# A nanobody against a DUF1830 domain-containing protein

The surface this nanobody covers on its target, a DUF1830 domain-containing protein from Oscillatoriales, consists of valine-rich strands and their adjoining loops. Aromatic and charged side chains lie among the valines.

Target sequence: MTLTLDQLPASYGIKKLCCYFNESDKVQVVRISNIQNWYLERVVFPQEDFLFEAPSKAELEVYQDATEGVQLLAKHSCSSLLVEEGHESKSAS

Starting nanobody: QLQLVESGGGLVQAGGSMRLSCAASRNSDILFMGWHRQAPGKQRELVAKIIGDYALYADSVKGRFTISRDNTKNTVYLQMNSLKVEDTAVYYCAAARGPFEPPYWGQGTQVTVSS

In silico complex, binder last:
Amino acid sequence: MTLTLDQLPASYGIKKLCCYFNESDKVQVVRISNIQNWYLERVVFPQEDFLFEAPSKAELEVYQDATEGVQLLAKHSCSSLLVEEGHESKSAS
Amino acid sequence: QLQLVESGGGLVQAGGSMRLSCAASRNSDILFMGWHRQAPGKQRELVAKIIGDYALYADSVKGRFTISRDNTKNTVYLQMNSLKVEDTAVYYCAAARGPFEPPYWGQGTQVTVSS
């Protein structure tokens, strides 16, 4: 398992720490392209956590490599991928 | 300028084996390497590609073909076993620096499988 932090430029003000986990057994590619003057792309291997900073309006596009080409599987709002500081285990209700 | 040089093609009988090689002129941050093929009158199609330890194969070649990469020689290989007449095509090496960047292509090498 490999963790790599990609950072948002300081000029964007509010930063959110996010994590994407590739649950599949296939190589995926993720991309953020909806933020002016900022672009992120990364290969995410099977079972890899990818840690990154993004503004709350960023959308993470998830692509899967396939024989017909790279295919969009999902888009996630980065607000749905937030990492909470000071992680503690709590009982689920 | 990245250049790809293929070798190893030729004529082989059905059921035989053949190994293709492709050497890159430099190790300039190549992320993906792979093989495509084009039969007469058909579109070029992916055969196999590799990144890190992970390979993707077309369904038509799974279990018969194996892709491997030697990073110390900037070389990708395609081991083709149990060859069929339907595998007859020009095989092209491909390399890309990033997941959305256009690939560099080799000149192609002919593979002909006779019955």
């Amino acid at each position: 398992m490999t963790l790599t932090l990609d950072q948002l430029p300081a000029s964007y003000g509010i930063k959110k720490l996010c994590c994407y986990f590739n649950e599949s057994d296939k190589v995926q590619v993720v991309r953020i392209s909806n933020i002016q003057n900022w672009y992120l792309e990364r290969v995410v291997f099977p079972q890899e956590d990818f840690l990154f900073e993004a503004p709350s309006k960023a959308e993470l596009e998830v692509y899967q490599d396939a024989t017909e080409g790279v295919q969009l599987l999902a888009k996630h709002s980065c607000s749905s991928l937030l990492v909470e500081e000071g992680h503690e285990s709590k009982s689920a209700s | 300028q990245l250049q790809l040089v293929e070798s190893g093609g030729g004529l082989v009988q059905a059921g035989g084996s053949m190994r293709l090689s492709c050497a890159a002129s430099r190790n300039s941050d190549i992320l993906f390497m792979g093989w495509h093929r084009q039969a007469p009158g058909k579109q070029r199609e992916l055969v196999a590609k590799i990144i890190g330890d992970y390979a993707l194969y077309a369904d038509s070649v799974k279990g018969r073909f194996t892709i491997s990469r030697d990073n110390t020689k900037n070389t990708v290989y395609l081991q083709m076993n149990s060859l069929k007449v339907e595998d007859t095509a020009v095989y092209y090496c491909a390399a890309a620096r990033g997941p959305f960047e256009p690939p560099y292509w080799g000149q192609g090498t002919q593979v002909t499988v006779s019955s």

Residues are numbered sequentially along each chain, without an antibody numbering scheme. Every structure and every change in binding described here comes from prediction rather than measurement.

In the binder's CDR2 loop, Lys49 forms a salt bridge with target Asp65, Leu56 rests beside it, and Ile51 and Tyr54 cover a nonpolar patch around target Val27 and Phe45. From CDR3, Pro99 and Phe100 lie against the strands around target Val29. Each variant is made from the parent sequence, the best design up to that point.

## p.Phe32Trp/p.Ile51Leu/p.Tyr54Arg

Binder Phe32, in CDR1, grazes target Val43 and Asp65. Ile51 contacts target Val27, Val43 and Phe45, while Tyr54 covers Val27, Phe45 and Pro46. The variant scores below the parent sequence and is dropped. It has no reliable modelled pose, and the three mutations cannot be judged separately.

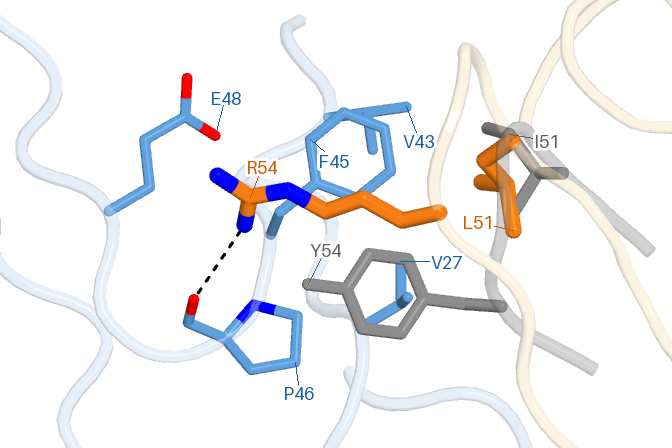
Binder p.Ile51Leu/p.Tyr54Arg near target Val27, Val43 and Phe45, with old side chains gray, new ones orange and target residues blue. Only one of the repeated predictions is pictured each time, with dashes for its possible hydrogen bonds; the text counts only contacts that most of the models share.

## p.Ile51Val/p.Tyr54Met/p.Leu56His

Ile51 and Tyr54 change again over the nonpolar patch, joined by Leu56, which lies against target Asp65 and Ala66. The combination is predicted to diminish binding and is not kept. Its placement is uncertain, though a shorter side chain, a lost ring and added polarity could together loosen the fit of CDR2.

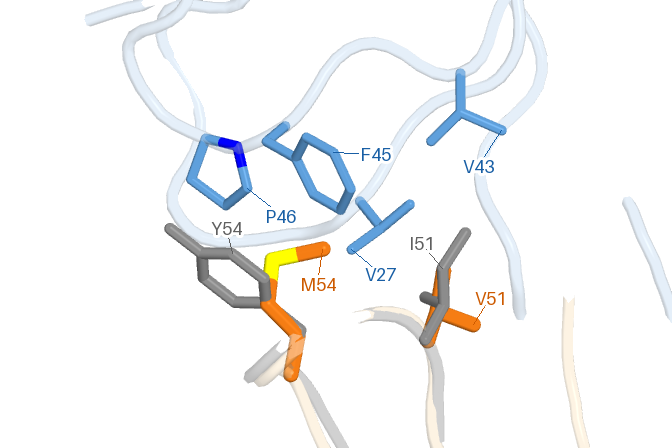
Binder p.Ile51Val/p.Tyr54Met, overlaid on the parent's pose, near target Val27, Val43, Phe45 and Pro46.

## p.Tyr54Met/p.Pro99Trp/p.Phe100Ile

Besides replacing Tyr54 on the nonpolar patch, this variant alters CDR3, where Pro99 meets target Val29 and Glu41, and Phe100 meets target Val29, Arg31 and Tyr63. It is predicted to bind more weakly, so the parent stays. No dependable pose emerges. The loss of proline's rigidity or of either original aromatic ring might contribute.

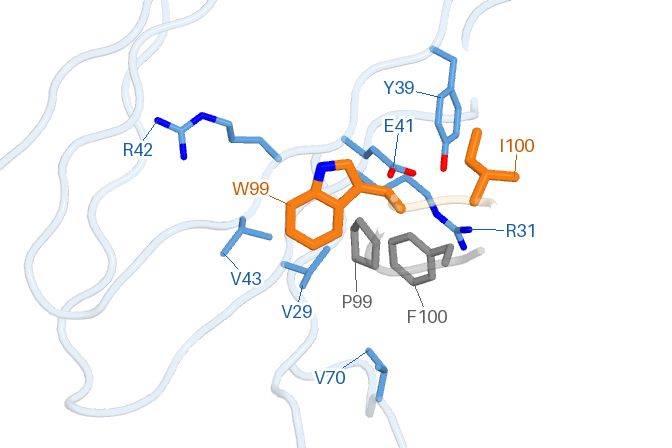
Binder p.Pro99Trp/p.Phe100Ile, overlaid on the parent's pose, near target Val29, Arg31 and Glu41.

## p.Leu56Tyr

Binder Leu56, against target Asp65 and Ala66, alone becomes tyrosine. The result scores below the parent sequence and is set aside. Its contacts cannot be assigned, but a long, rigid ring may fit this target loop less well than leucine does.

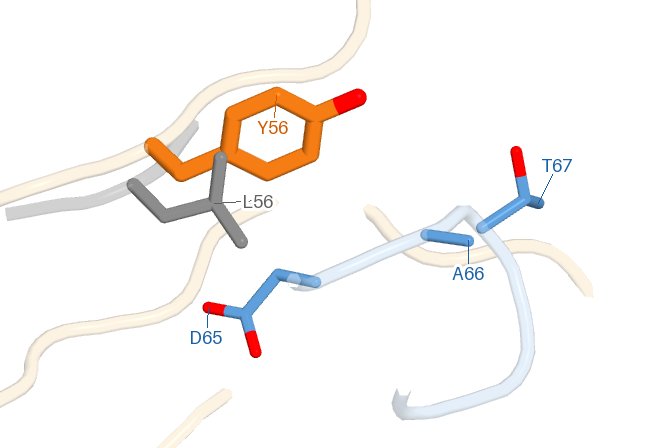
Binder p.Leu56Tyr beside target Asp65, Ala66 and Thr67.

## p.Tyr54Phe/p.Ala58Arg/p.Gly98His

Binder Tyr54 loses its hydroxyl over the nonpolar patch. Ala58 in CDR2 and Gly98 in CDR3, which only brush target Thr67 and Glu41 respectively, grow larger. The variant scores about level with the parent, which is retained.

Phe54 keeps the contacts with target Val27, Phe45 and Pro46, while Arg58 and His98 remain marginal. The hydroxyl appears dispensable, although the mutations could have offsetting effects.

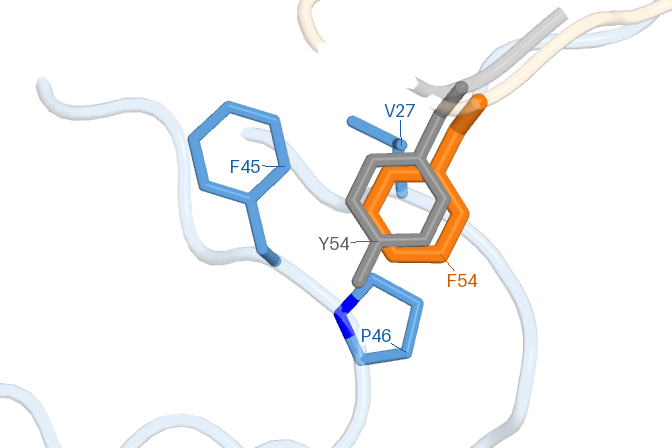
Binder p.Tyr54Phe beside target Val27, Phe45 and Pro46.

## p.Gly52Ala/p.Arg97Tyr/p.Gly98Ser

Neither Gly52 in CDR2 nor Arg97 in CDR3 has a lasting contact with the target, and Gly98 only skims target Glu41. Together the mutations are predicted to boost binding, and this variant becomes the parent sequence.

Ala52 now touches target Phe45, and Ser98 forms a hydrogen bond with Glu41, whose carboxylate is a natural partner for a hydroxyl. Binder Pro99 trades target Glu41 for Val70, while Tyr97 makes no steady contact. Both the new contacts and the replacement of flexible glycines may help, but no mutation can take sole credit.

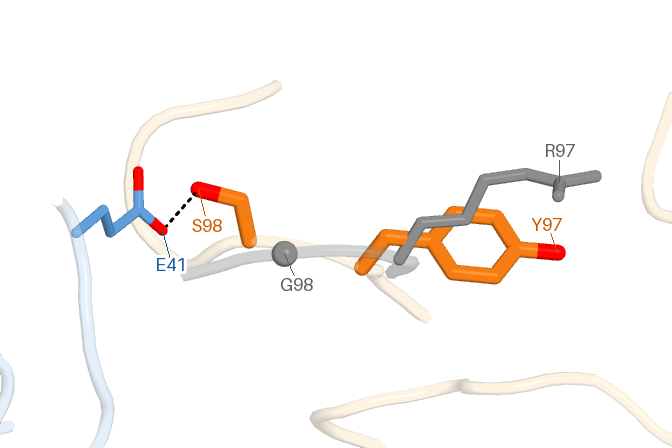
Binder p.Arg97Tyr/p.Gly98Ser near target Glu41.

## p.Ala52Tyr/p.Pro99Lys/p.Phe100Leu

In the new parent, Ala52 touches target Phe45, Pro99 lies on target Val29 and Val70, and Phe100 spans those valines along with Arg31, Glu41 and Tyr63. Replacing all three is predicted to diminish binding sharply, and the variant is discarded. It cannot be placed with confidence. Crowding at position 52, a charge against the valines and loss of the broad phenyl ring are all plausible costs.

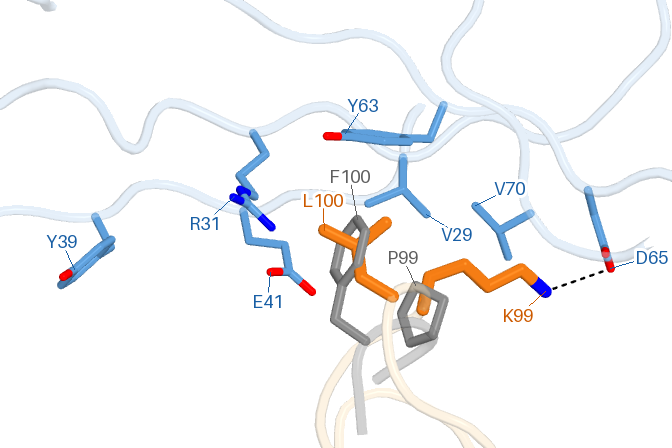
Binder p.Pro99Lys/p.Phe100Leu among target Val29, Arg31, Glu41, Tyr63 and Val70.

## p.Tyr54Asp

A small, acidic side chain replaces the binder ring that covers target Val27, Phe45 and Pro46. Predicted binding is essentially unchanged, and the parent keeps its tyrosine.

Asp54 gives up Phe45 and Pro46, lies against target Lys26 and Val27, and forms a hydrogen bond with the Val27 backbone. Binder Lys49 also gains a hydrogen bond to the backbone of target Ala66. These polar interactions seem to compensate for the lost packing.

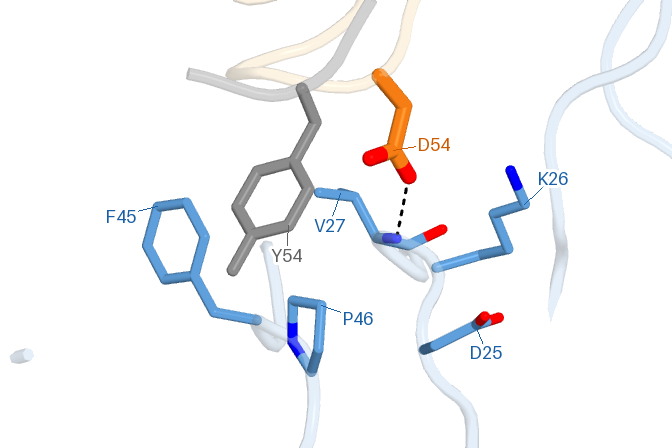
Binder p.Tyr54Asp near target Lys26, Val27, Phe45 and Pro46.

## p.Leu56Arg

Binder Leu56, which now runs along target Asp65, Ala66 and Thr67, becomes arginine. The variant scores far below the parent sequence and is dropped. No trustworthy pose is available. Despite the nearby acid, a positive charge brings no predicted benefit, and together with the tyrosine result this suggests a preference for a more compact aliphatic residue.

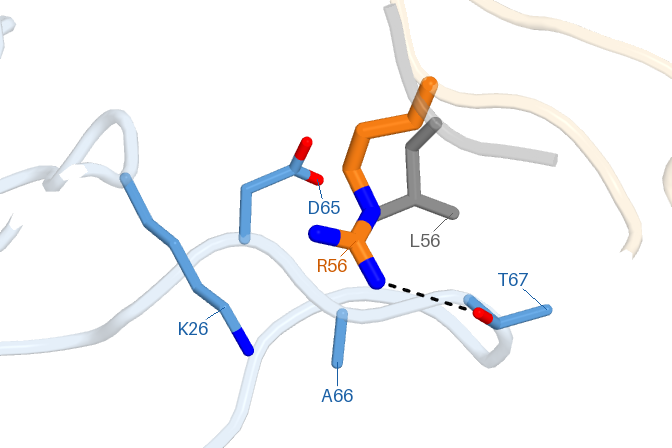
Binder p.Leu56Arg near target Lys26, Asp65, Ala66 and Thr67.

## p.Tyr54Arg

Arginine again replaces binder Tyr54 over target Val27, Phe45 and Pro46, this time alone. The variant is predicted to bind much more weakly and is not retained. Its pose is unresolved. Since aspartate is tolerated, ring loss alone is an unlikely explanation; arginine's length, or its positive charge near target Lys26, may matter.

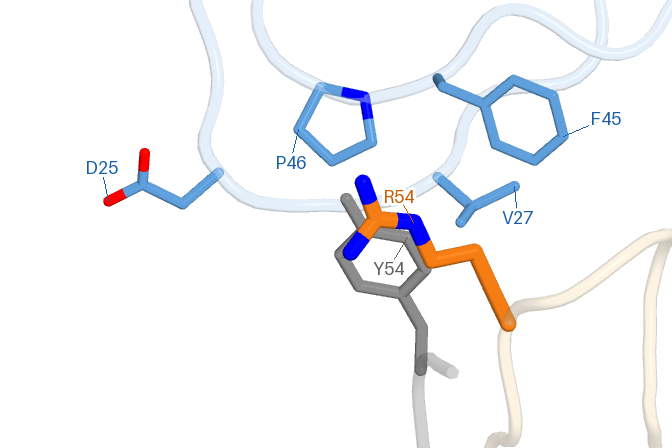
Binder p.Tyr54Arg near target Asp25, Val27, Phe45 and Pro46.

## p.Lys49Met

Binder Lys49, the salt-bridge partner of target Asp65, gives way to an uncharged side chain of similar size. This mutation is predicted to diminish binding greatly, so lysine stays. Although the variant has no reliable pose, methionine cannot form the ion pair, which suggests that this interaction anchors the binder.

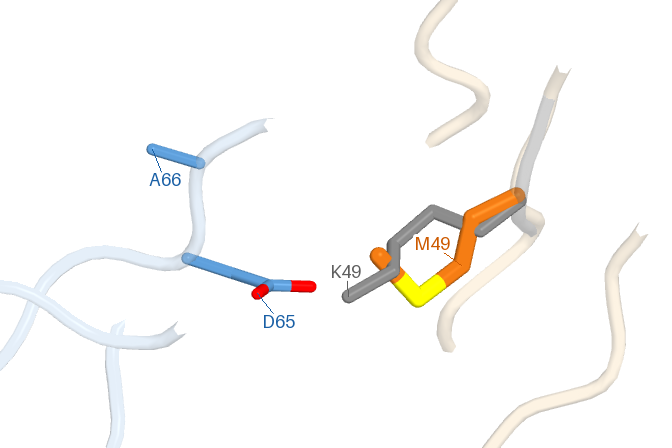
Binder p.Lys49Met, overlaid on the parent's pose, beside target Asp65 and Ala66.

## p.Ala55Pro

Ala55 sits between Tyr54 and Leu56 in the binder's CDR2 and has no steady target contact. With proline here, the variant scores above the parent sequence and replaces it.

Pro55 makes no lasting contact either, but binder Lys49 gains a hydrogen bond to the backbone of target Ala66. Proline restricts backbone rotation, so it may hold the loop in a shape that presents the contacting residues well.

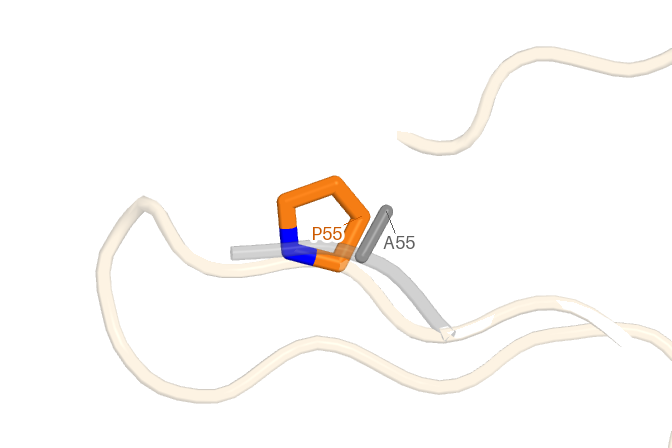
Binder p.Ala55Pro, with no target residue close enough to be drawn.

## p.Tyr54Leu

Leucine, nonpolar but not aromatic, replaces binder Tyr54 against target Val27, Phe45 and Pro46. The variant is predicted to bind more weakly, and tyrosine remains. Leu54 touches the same residues, so the contacts alone do not explain the difference. A flat ring may simply cover this patch more closely than a branched chain.

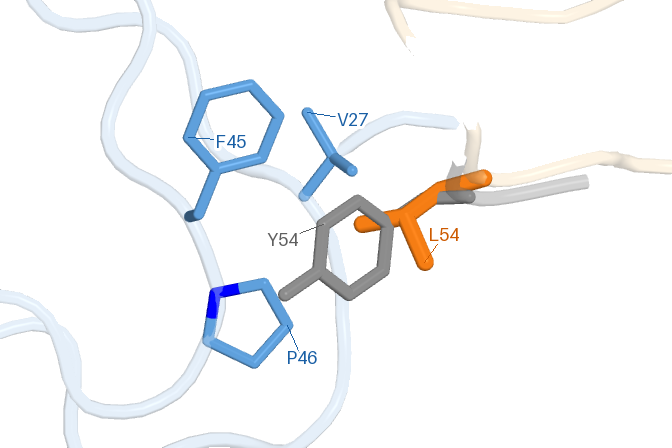
Binder p.Tyr54Leu beside target Val27, Phe45 and Pro46.

## p.Lys49Arg/p.Tyr54Met/p.Pro99Asn

These mutations span the interface: binder Lys49 engages target Asp65 and the Ala66 backbone, Tyr54 covers the nonpolar patch, and Pro99 rests on target Val29 and Val70. The combination scores far below the parent and is discarded. No pose is convincing. Arginine preserves the charge but changes its geometry, and asparagine brings polarity to the valines, yet any of the three mutations could be responsible.

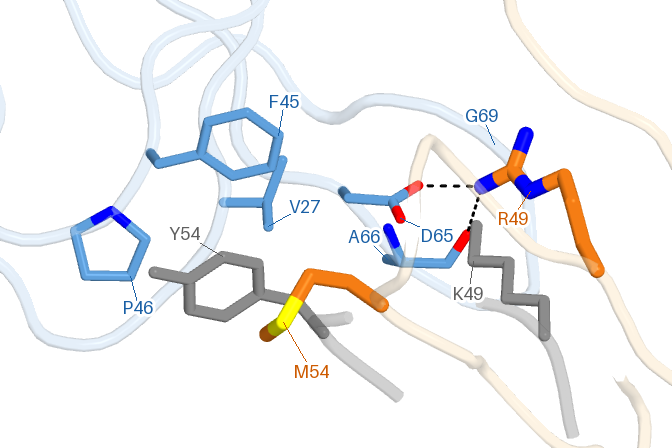
Binder p.Lys49Arg/p.Tyr54Met near target Val27, Phe45, Asp65 and Ala66.

## p.Ile51Leu/p.Ala96Gly/p.Ser98Thr

In the current parent, Ile51 contacts target Val27, Ala96 in CDR3 has no steady partner, and Ser98 forms a hydrogen bond with target Glu41. The variant is predicted to bind more tightly, and all three mutations pass into the parent sequence.

Leu51 reaches target Asp65 as well as Val27, and Thr98 preserves the hydrogen bond. Binder Lys49 adds packing against Asp65, while Ala52 gains a contact with target Val43 that binder Leu31 loses. Repacking of CDR2 may underlie the gain, though the contributions are not separated. Leu51 also appears in the lower-scoring first variant, so accompanying changes evidently matter.

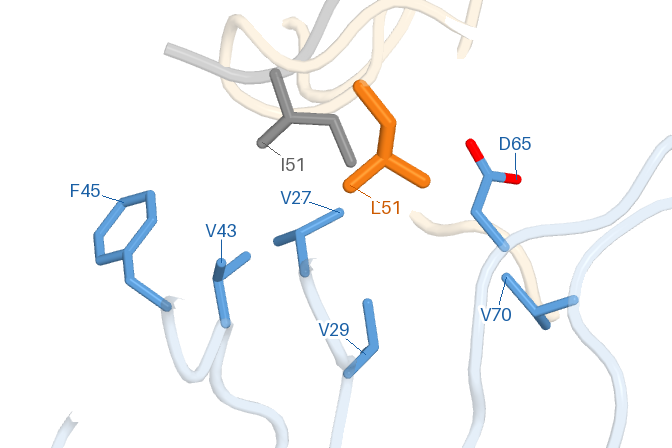
Binder p.Ile51Leu among target Val27, Val43, Phase45 and Asp65.

## p.Pro55Ala

Binder Pro55, which has no persistent target contact, reverts to alanine. The reversion is predicted to diminish binding, and proline is kept.

Binder Lys49 loses its hydrogen bond to target Ala66. Leu51 shifts from target Asp65 to Val43 and Phase45, and binder Leu31 replaces Ala52 against Val43. The hydrogen bond thus comes and goes with proline in both comparisons, supporting an indirect role in shaping CDR2.

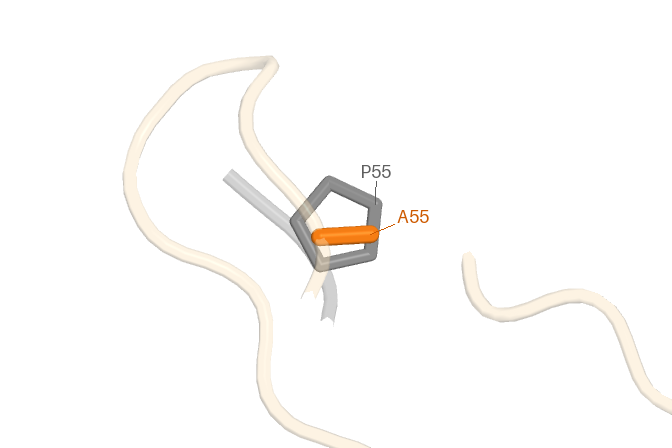
Binder p.Pro55Ala, with no target residue near enough to appear.

## p.Ala52Gly/p.Tyr97Arg/p.Glu101Ile

Binder Ala52, on target Val43, and Tyr97, grazing target Glu41, return to their starting identities. Glu101 in CDR3, without a steady contact, becomes isoleucine. The variant scores far below the parent sequence, which stands.

Gly52 only brushes target Phase-adjacent surface at Phe45, Arg97 still grazes Glu41, and Ile101 finds no partner. Binder Lys49 loses its packing against target Asp65, while binder Leu31 regains Val43. Removing the methyl group may loosen CDR2, but these modest shifts do not fully explain so large a drop.

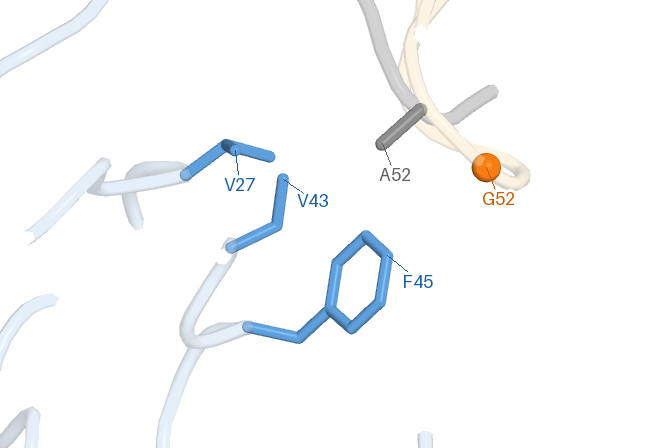
Binder p.Ala52Gly near target Val27, Val43 and Phe45.

## p.Leu51Ile/p.Asp53Gly/p.Pro99Ala

Binder Leu51 lies against target Val27 and Asp65, Asp53 in CDR2 has no lasting contact, and Pro99 sits on target Val29 and Val70. This variant is predicted to bind more weakly and is not adopted.

Ile51 retains only Asp65, and Gly53 makes no steady contact. Ala99 keeps Val70 and loses Val29, while its backbone forms a hydrogen bond with target Glu41. Binder Lys49 gains another to the backbone of target Gly69. Lost valine packing and greater loop flexibility may outweigh these new bonds.

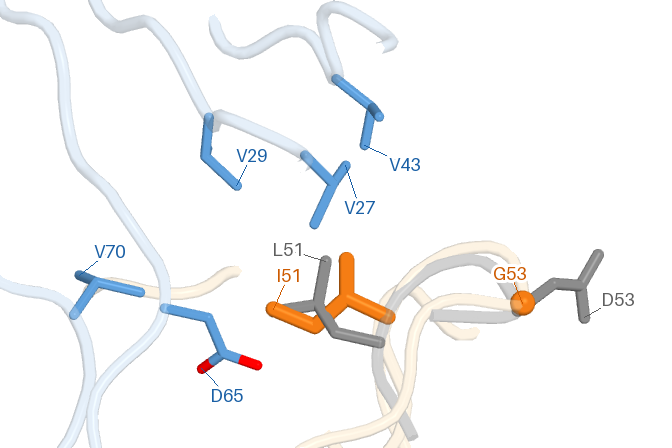
Binder p.Leu51Ile/p.Asp53Gly near target Val27, Val29, Val43 and Asp65.

## The resulting design and what the target favors

The best design carries p.Ile51Leu/p.Gly52Ala/p.Ala55Pro/p.Ala96Gly/p.Arg97Tyr/p.Gly98Thr. It scores far above the starting nanobody, and its interface is predicted with confidence.

Final nanobody: QLQLVESGGGLVQAGGSMRLSCAASRNSDILFMGWHRQAPGKQRELVAKILADYPLYADSVKGRFTISRDNTKNTVYLQMNSLKVEDTAVYYCAAGYTPFEPPYWGQGTQVTVSS

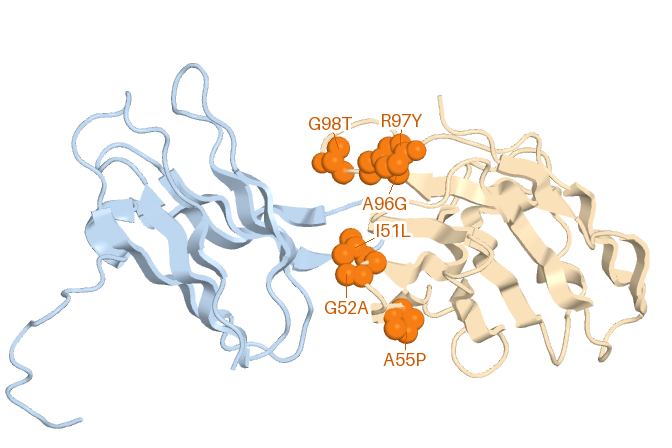
The whole final complex, with the target pale blue, the binder pale orange and side chains that differ from the start shown as orange spheres.

The predictions favor keeping the original anchors and refining the loops around them. In CDR2, that means lysine at 49 for target Asp65 and the Ala66 backbone, leucine at 56 along the same target loop, and an aromatic ring at 54 over target Val27, Phe45 and Pro46. Aspartate at 54 does about as well through different contacts. Proline at 55 is favored even without a steady contact of its own.

Other preferences rest on combined mutations and are less certain. They include binder Leu51 and Ala52 against target Val27 and Val43, a small hydroxyl-bearing residue at 98 for target Glu41, and binder Pro99 and Phe100 over target Val29 and Val70.

The predictions argue against removing the charge at 49, placing arginine or leucine at 54, and placing arginine or tyrosine at 56. They also suggest caution in making CDR2 more flexible or replacing the proline and phenylalanine of CDR3.